Biochemist: The target is a TlpA family protein disulfide reductase from Ramlibacter: MALPARAQSRLEHLPPGTKLPAIQALDFDGKSTPVPLAGKPTVVNFWATWCVPCRTEMPLLQQMAEFYSDKLVLQAVNFKERAVAVQRHVRNSNWTVPVLLDPMGAGAQAWGVKVFPTTIGFDAQGVARWRLVGEYDWTTAEAGKLVEGLWR

The starting minibinder is: RRRAGERSASSELLRAIFENRLRHYREEEGLSLAEAIEALRDAPEPAQFEAQLREMGPELAEELAREQ

Predicted structure:
């Protein structure tokens, strides 16, 4: 555990034109939302309340999304937890990021997401451009290049 | 050197993102500071961009002068 702490994330650039299966996630009112959103670069993050590295990175991810709010949407998709528990966690953590729910884990399964956190970047045409497994410092110059590549 | 007005943790993170992007344009893409500012102008939310520019104003002006 401690020995590989520095290798906390793995970035994979996906082949040009990669399309993932269409999925839906629920808002806290139970309303179904497409993931990713059509017509806008979308960063999709899969997380869970029990995932320590998810909680560590979320404030950074939130600020990255706020910085680029005119260019992209962040969808923070919770893995297999009940809405009431997730909502309580978000409130207690003072997160302002838009949170969606994948209560049966069907979205995660459809995209082969097995490790949390996992973040996937989509361009405005819904092409999956990269997949990032593990905790990431979203304030770095590298993060900015990665994210801006979704519309450049 | 302590400045009036406390910054929140989220404000400091936004500033770090802004500074890291400017550094990238200058160091990796070889742009002057003026060019880097223009390259960055379109990416962030406009009010965010103006806020970060205002906060860094005297420091930016001094650095722009040095690029001559």
């Amino acid at each position: 555990m401690a020995l590989p702490a520095r290798a906390q994330s793995r970035l994979e650039h996906l082949p040009p034109g990669t399309k993932l299966p269409a999925i839906q996630a629920l808002d806290f009112d139970g309303k179904s939302t497409p993931v990713p959103l059509a017509g806008k670069p979308t960063v999709v993050n899969f997380w869970a309340t029990w995932c320590v590295p998810c909680r560590t990175e979320m404030p950074l991810l939130q600020q990255m999304a706020e910085f680029y709010s005119d260019k992209l949407v962040l969808q923070a998709v919770n893995f297999k937890e009940r809405a009431v528990a997730v909502q309580r966690h978000v409130r207690n953590s003072n997160w302002t990021v838009p949170v969606l729910l994948d209560p049966m884990g069907a979205g995660a399964q459809a995209w082969g997401v097995k490790v949390f956190p996992t973040t996937i970047g989509f361009d405005a045409q819904g092409v999956a451009r990269w997949r990032l497994v593990g905790e990431y410092d979203w304030t770095t110059a590298e993060a900015g290049k990665l994210v801006e590549g979704l519309w450049r | 050197r302590r400045r009036a007005g406390e910054r929140s943790a989220s404000s400091e993170l936004l500033r770090a993102i802004f500074e890291n992007r400017l550094r990238h344009y200058r160091e990796e893409e070889g742009l002057s500071l003026a060019e880097a500012i223009e390259a960055l102008r379109d990416a962030p939310e406009p009010a965010q961009f103006e806020a970060q520019l205002r906060e860094m104003g005297p420091e930016l002006a001094e650095e722009l002068a040095r690029e001559q």

Structural biologist: Every effect we discuss reflects how a predicted interface is rated, so structures and outcomes alike are computed, not measured.

Biochemist: The first step makes two changes in the binder, Ile17→Val in helix 1 and Gln48→Arg in helix 3. What happens?

Structural biologist: The starting design has no reliable placement on the target, so neither old residue has contacts to describe. The pair scores below the start, which remains our baseline. The variant is also unplaced, leaving the drop unexplained.

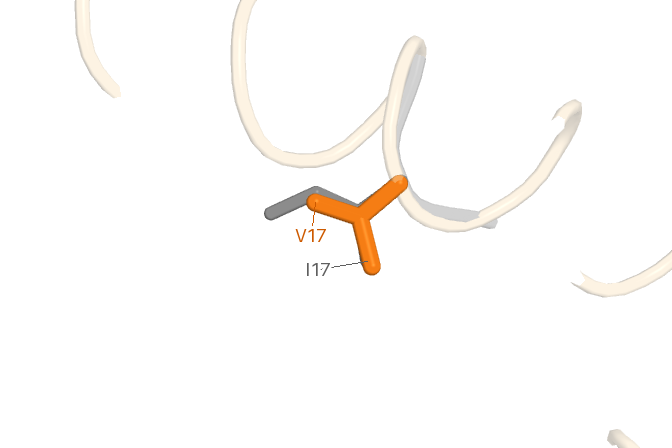
Ile17→Val, with the old binder laid onto the new pose and no target residue near enough to draw; close-ups show old side chains gray, new ones orange and target residues blue. Dashes in these pictures mark polar contacts in a single prediction; the description keeps to bonds found in a majority of the models.

Biochemist: What about Leu14→Phe in helix 1 with Pro46→Tyr in helix 3?

Structural biologist: Again the old residues have no dependable partners. This scores below the baseline. With the two aromatic rings the binder's position is still uncertain, and I can't separate their effects.

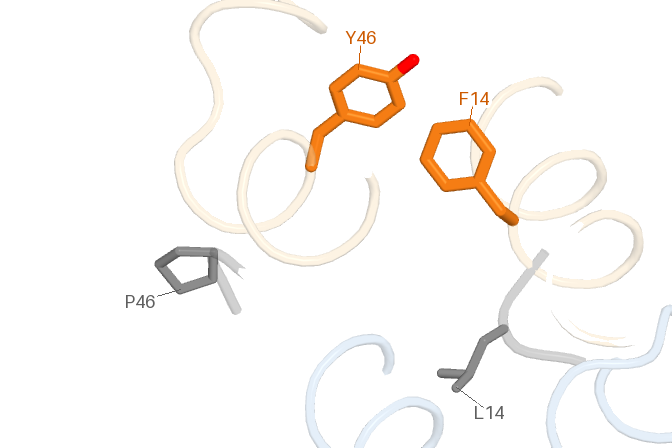
Leu14→Phe and Pro46→Tyr, with the old binder laid onto the new pose and no target residue in range.

Biochemist: And Tyr25→Lys alone, in helix 1?

Structural biologist: What the tyrosine touches is unknown at this stage. Lysine scores below the baseline, and there is no trustworthy arrangement to show why.

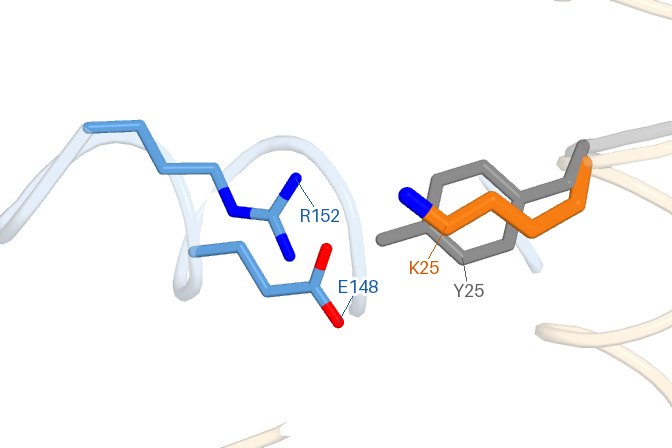
Tyr25→Lys, shown with target Glu148 and Arg152.

Biochemist: Next come Glu45→Ser, in the loop before helix 3, and Gln48→Ile.

Structural biologist: Neither original residue has a defined contact. Together the changes score far above the baseline, and both are carried forward. The binder now has a definite placement: its Ser45 makes a backbone-to-backbone hydrogen bond with target Phe67 and rests against target Asp70, while its Ile48 lies against target Glu66 and Phe67. Removing a negative charge near Asp70 may help, as may covering an aromatic ring with a nonpolar side chain, but neither change can take the credit alone.

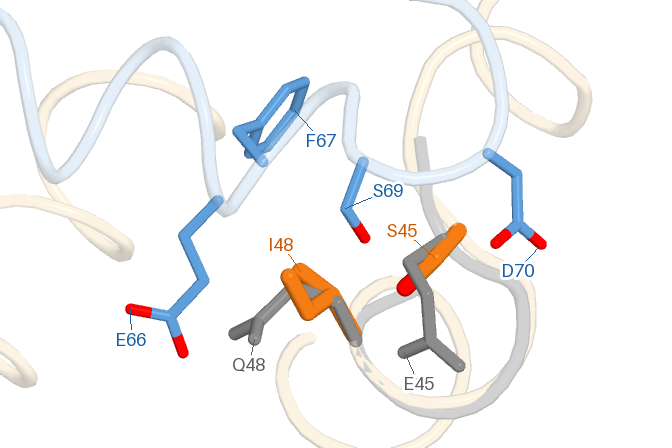
Glu45→Ser and Gln48→Ile, with target Glu66, Phe67, Ser69 and Asp70.

Biochemist: How does Ile48→Trp compare?

Structural biologist: It replaces the isoleucine on target Glu66 and Phe67, and scores far below the baseline. The binder's placement becomes unreliable again. The bulky indole probably can't fit where isoleucine does.

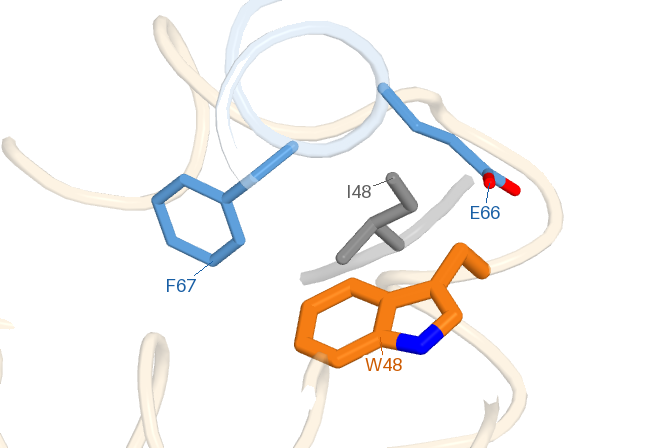
Ile48→Trp, with target Glu66 and Phe67.

Biochemist: Back in helix 1, what does Ala16→Arg do?

Structural biologist: The alanine only grazes target Thr139. Arginine scores above the baseline and is kept. It lies against Thr139 and hydrogen-bonds to it, and binder Ala43 gains contact with target Tyr68. The likely benefit is reach, since a long side chain with a polar tip can engage a target loop that a methyl group hardly meets.

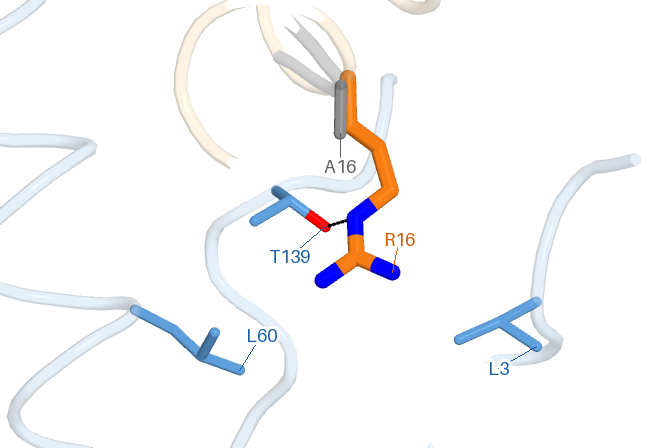
Ala16→Arg, with target Leu3, Leu60 and Thr139.

Biochemist: And Asp42→Glu, in helix 2?

Structural biologist: The aspartate's backbone hydrogen-bonds to target Lys71. Glutamate scores below the baseline. That bond survives and the charge is the same, so the contacts don't explain the loss.

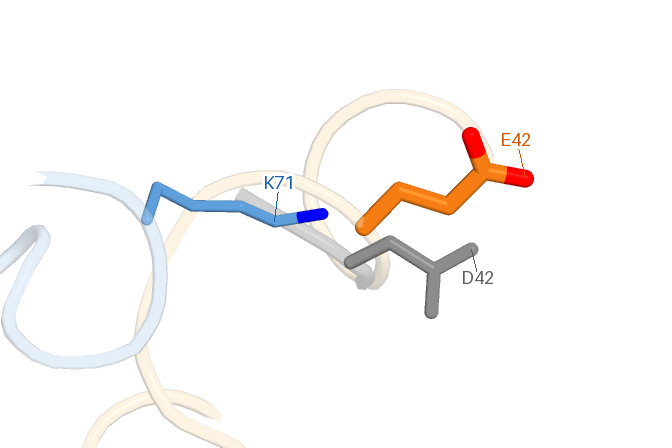
Asp42→Glu, with target Lys71.

Biochemist: What about Glu6→Met, in the loop near the binder's N-terminus?

Structural biologist: The glutamate just brushes target Asn94. This step scores about level with the baseline and isn't kept. Methionine finds no lasting partner, which suggests the original contact matters little.

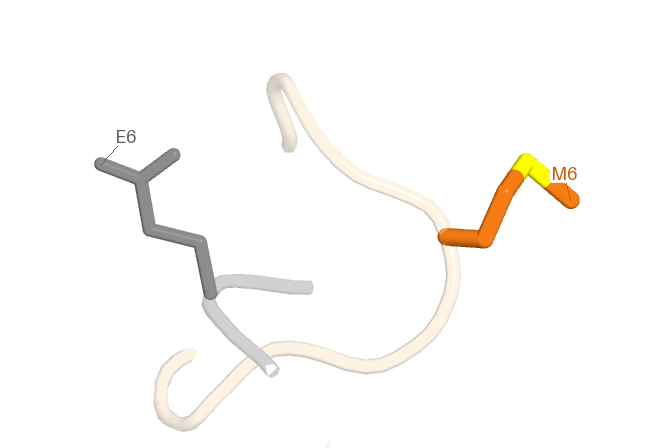
Glu6→Met, with the old binder laid onto the new pose and no target residue near enough to draw.

Biochemist: And Glu6→Ala, replacing that same glutamate by target Asn94?

Structural biologist: It roughly ties the baseline, so glutamate stays. Alanine makes no consistent contact, and binder Ser10 trades its hydrogen bond to target Gln63 for simple packing. Binder position 6 seems peripheral.

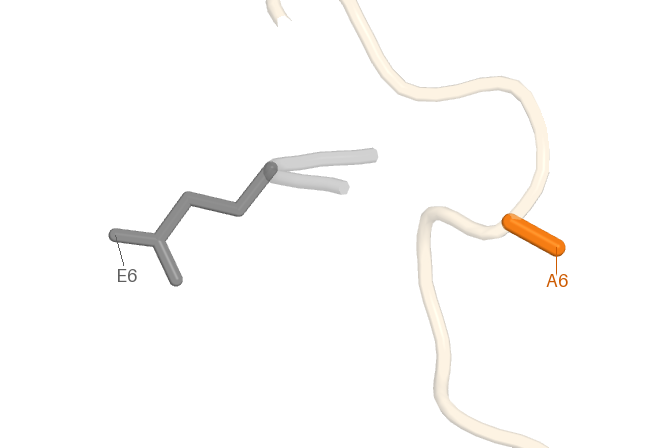
Glu6→Ala, with the old binder laid onto the new pose and no target residue in range.

Biochemist: Now Ile17→Val comes by itself. What does the isoleucine touch?

Structural biologist: It nestles among target Gln63, Met64, Phe67 and Thr139. Valine scores far below the baseline. It keeps Phe67 and Thr139 but loses Gln63 and Met64. Being one carbon shorter, it probably leaves a gap against the target helix, a reminder that conservative changes can be costly in a well-packed spot.

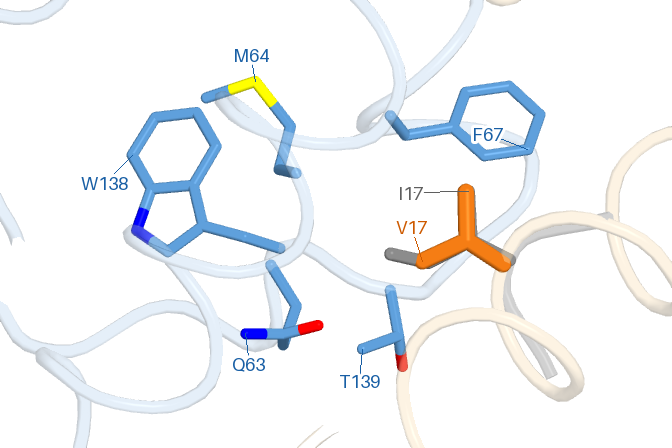
Ile17→Val, with target Gln63, Met64, Phe67, Trp138 and Thr139.

Biochemist: What happens next door, with Arg16→Tyr?

Structural biologist: The arginine leans on target Thr139 and hydrogen-bonds to it. With tyrosine, the design scores far below the baseline. The ring has no stable target contact, binder Ile17 loses target Met64, and binder Ala43 loses target Tyr68. A rigid ring may be unable to follow arginine's flexible path, shifting the wider interface.

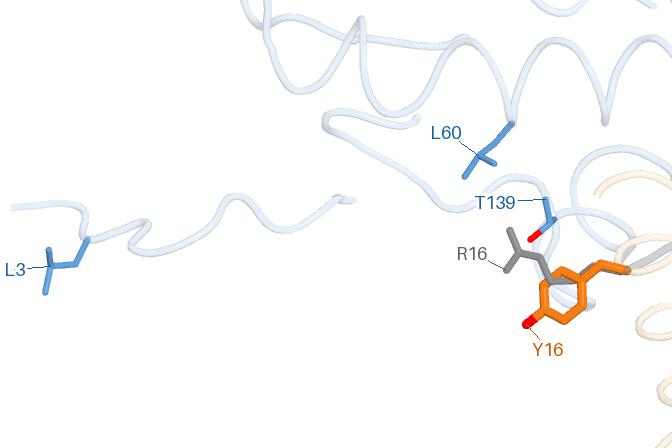
Arg16→Tyr, with target Leu3, Leu60 and Thr139.

Biochemist: And Pro46→Lys, at the start of helix 3?

Structural biologist: The proline lightly touches target Asp70. Lysine scores below the baseline, even though its backbone gains a hydrogen bond to Asp70. The contacts don't account for that; perhaps proline's rigidity helps set up the start of the helix.

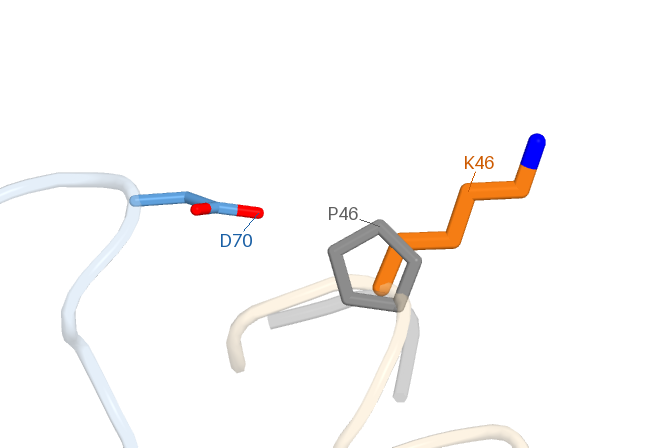
Pro46→Lys, with target Asp70.

Biochemist: How does Leu13→Tyr fare, in helix 1?

Structural biologist: The leucine sits against target Leu60 and Gln63. Tyrosine scores far below the baseline, and the prediction no longer settles on a binding position. Its larger, polar-tipped ring is probably a poor fit for a snug site beside Leu60.

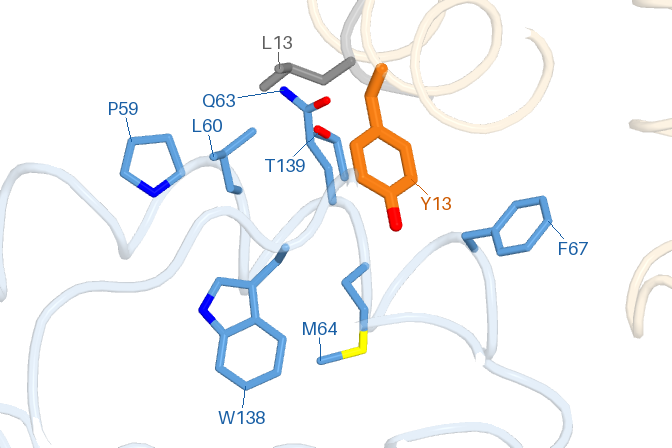
Leu13→Tyr, with target residues including Leu60, Gln63, Met64 and Phe67.

Biochemist: What about Pro44→Ala, in the loop between helices 2 and 3?

Structural biologist: The proline rests on target Phe67. Alanine scores far above the baseline, and this design takes its place. The Phe67 contact persists, and binder Asp42 gains a salt bridge with target Lys71. Freed from proline's ring, the loop may settle more comfortably against the target and bring those charges together.

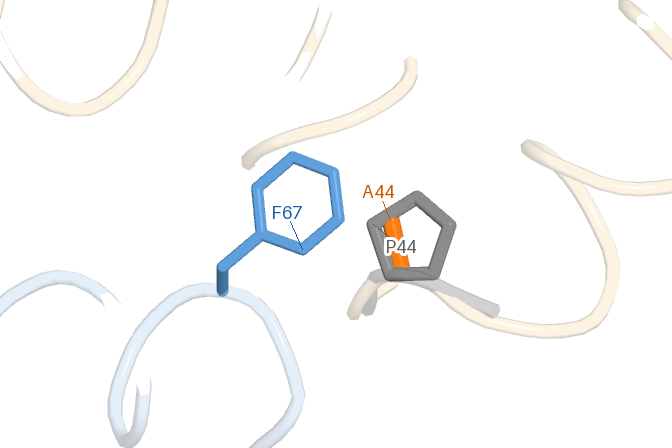
Pro44→Ala, with target Phe67.

Biochemist: What does Asp42→Glu do on this baseline?

Structural biologist: The aspartate now has both the backbone hydrogen bond and the salt bridge to target Lys71. Glutamate scores about even with the baseline and isn't adopted. Only the backbone bond remains, so the salt bridge alone is unlikely to explain the previous gain.

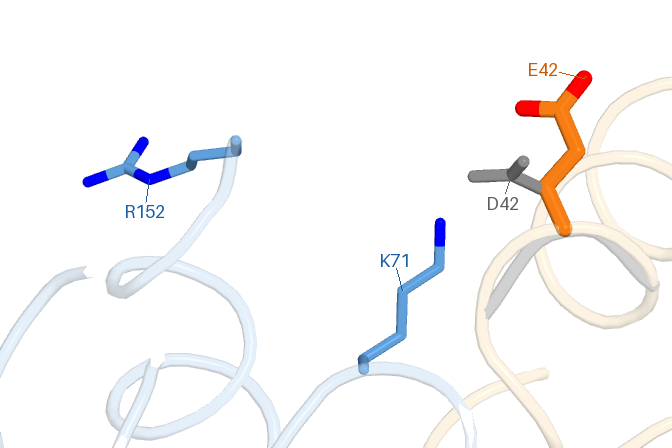
Asp42→Glu, with target Lys71 and Arg152.

Biochemist: And Ile17→Val, with binder Ala44 in place?

Structural biologist: The isoleucine still meets target Gln63, Met64, Phe67 and Thr139. Valine scores below the baseline, again giving up Gln63 and Met64. The penalty is milder, possibly because the altered loop steadies the interface, but isoleucine still appears to fill the site better.

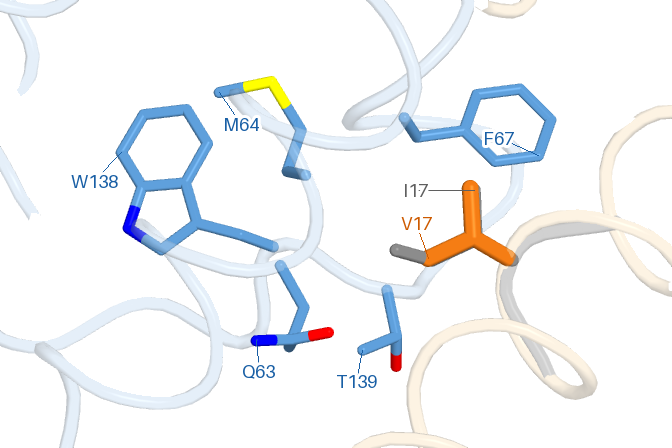
Ile17→Val, with target Gln63, Met64, Phe67, Trp138 and Thr139.

Biochemist: What comes of Ala9→Arg in helix 1, together with Leu31→Met in the following loop?

Structural biologist: Neither old residue consistently touches the target. The pair scores on a par with the baseline and isn't kept. The new side chains don't engage the target either. Elsewhere, binder His24 gains contact with target Ala141, while binder Asp42 loses its backbone bond to target Lys71; these shifts may cancel or simply be minor.

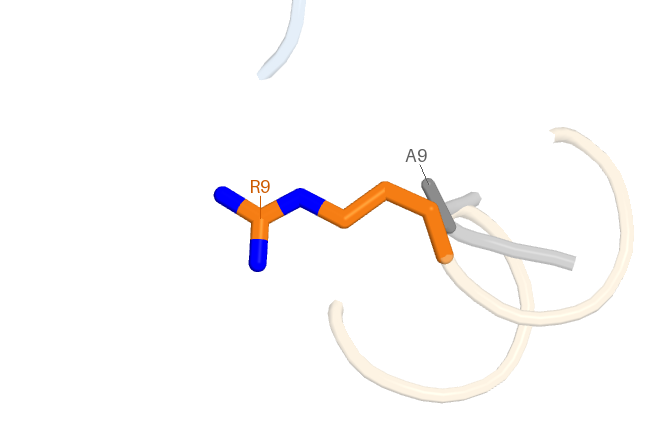
Ala9→Arg, with no target residue near enough to draw.

Biochemist: Which design is best overall?

Structural biologist: The one carrying Ala16→Arg, Pro44→Ala, Glu45→Ser and Gln48→Ile. It scores far above the start, and its interface is predicted with confidence: RRRAGERSASSELLRRIFENRLRHYREEEGLSLAEAIEALRDAASPAIFEAQLREMGPELAEELAREQ

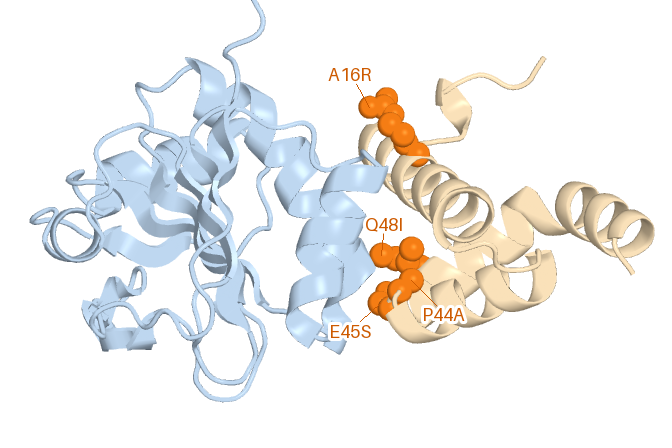
The whole final complex, with the target pale blue, the binder pale orange and side chains that differ from the start as orange spheres.

Biochemist: So what does this target want from a binder?

Structural biologist: The predictions favor closely fitted nonpolar side chains along the target helix bearing Leu60, Gln63, Met64 and especially Phe67. That means leucine at binder position 13 and isoleucine at 17 and 48. Binder Leu14, Phe18 and Leu40 also surround target Phe67, though no step isolates their contributions.

In the binder's loop, they favor small residues: Ala44 on target Phe67, and Ser45, which arrives only alongside Ile48, bonding to that phenylalanine's backbone. Nearby, binder Asp42 engages target Lys71, and glutamate offers no advantage there.

Polar contacts complete the modelled interface. Binder position 16 does best with a long, flexible arginine reaching target Thr139. Binder Asn20 bonds to that threonine's backbone, while binder Arg21 and Tyr25 meet target Glu148 through a salt bridge and a hydrogen bond, respectively.

The predictions argue against large aromatic rings at binder positions 13, 16 and 48, against shortening Ile17, and against lysine in place of Pro46, while the changes tried at 6, 9 and 31 make little difference.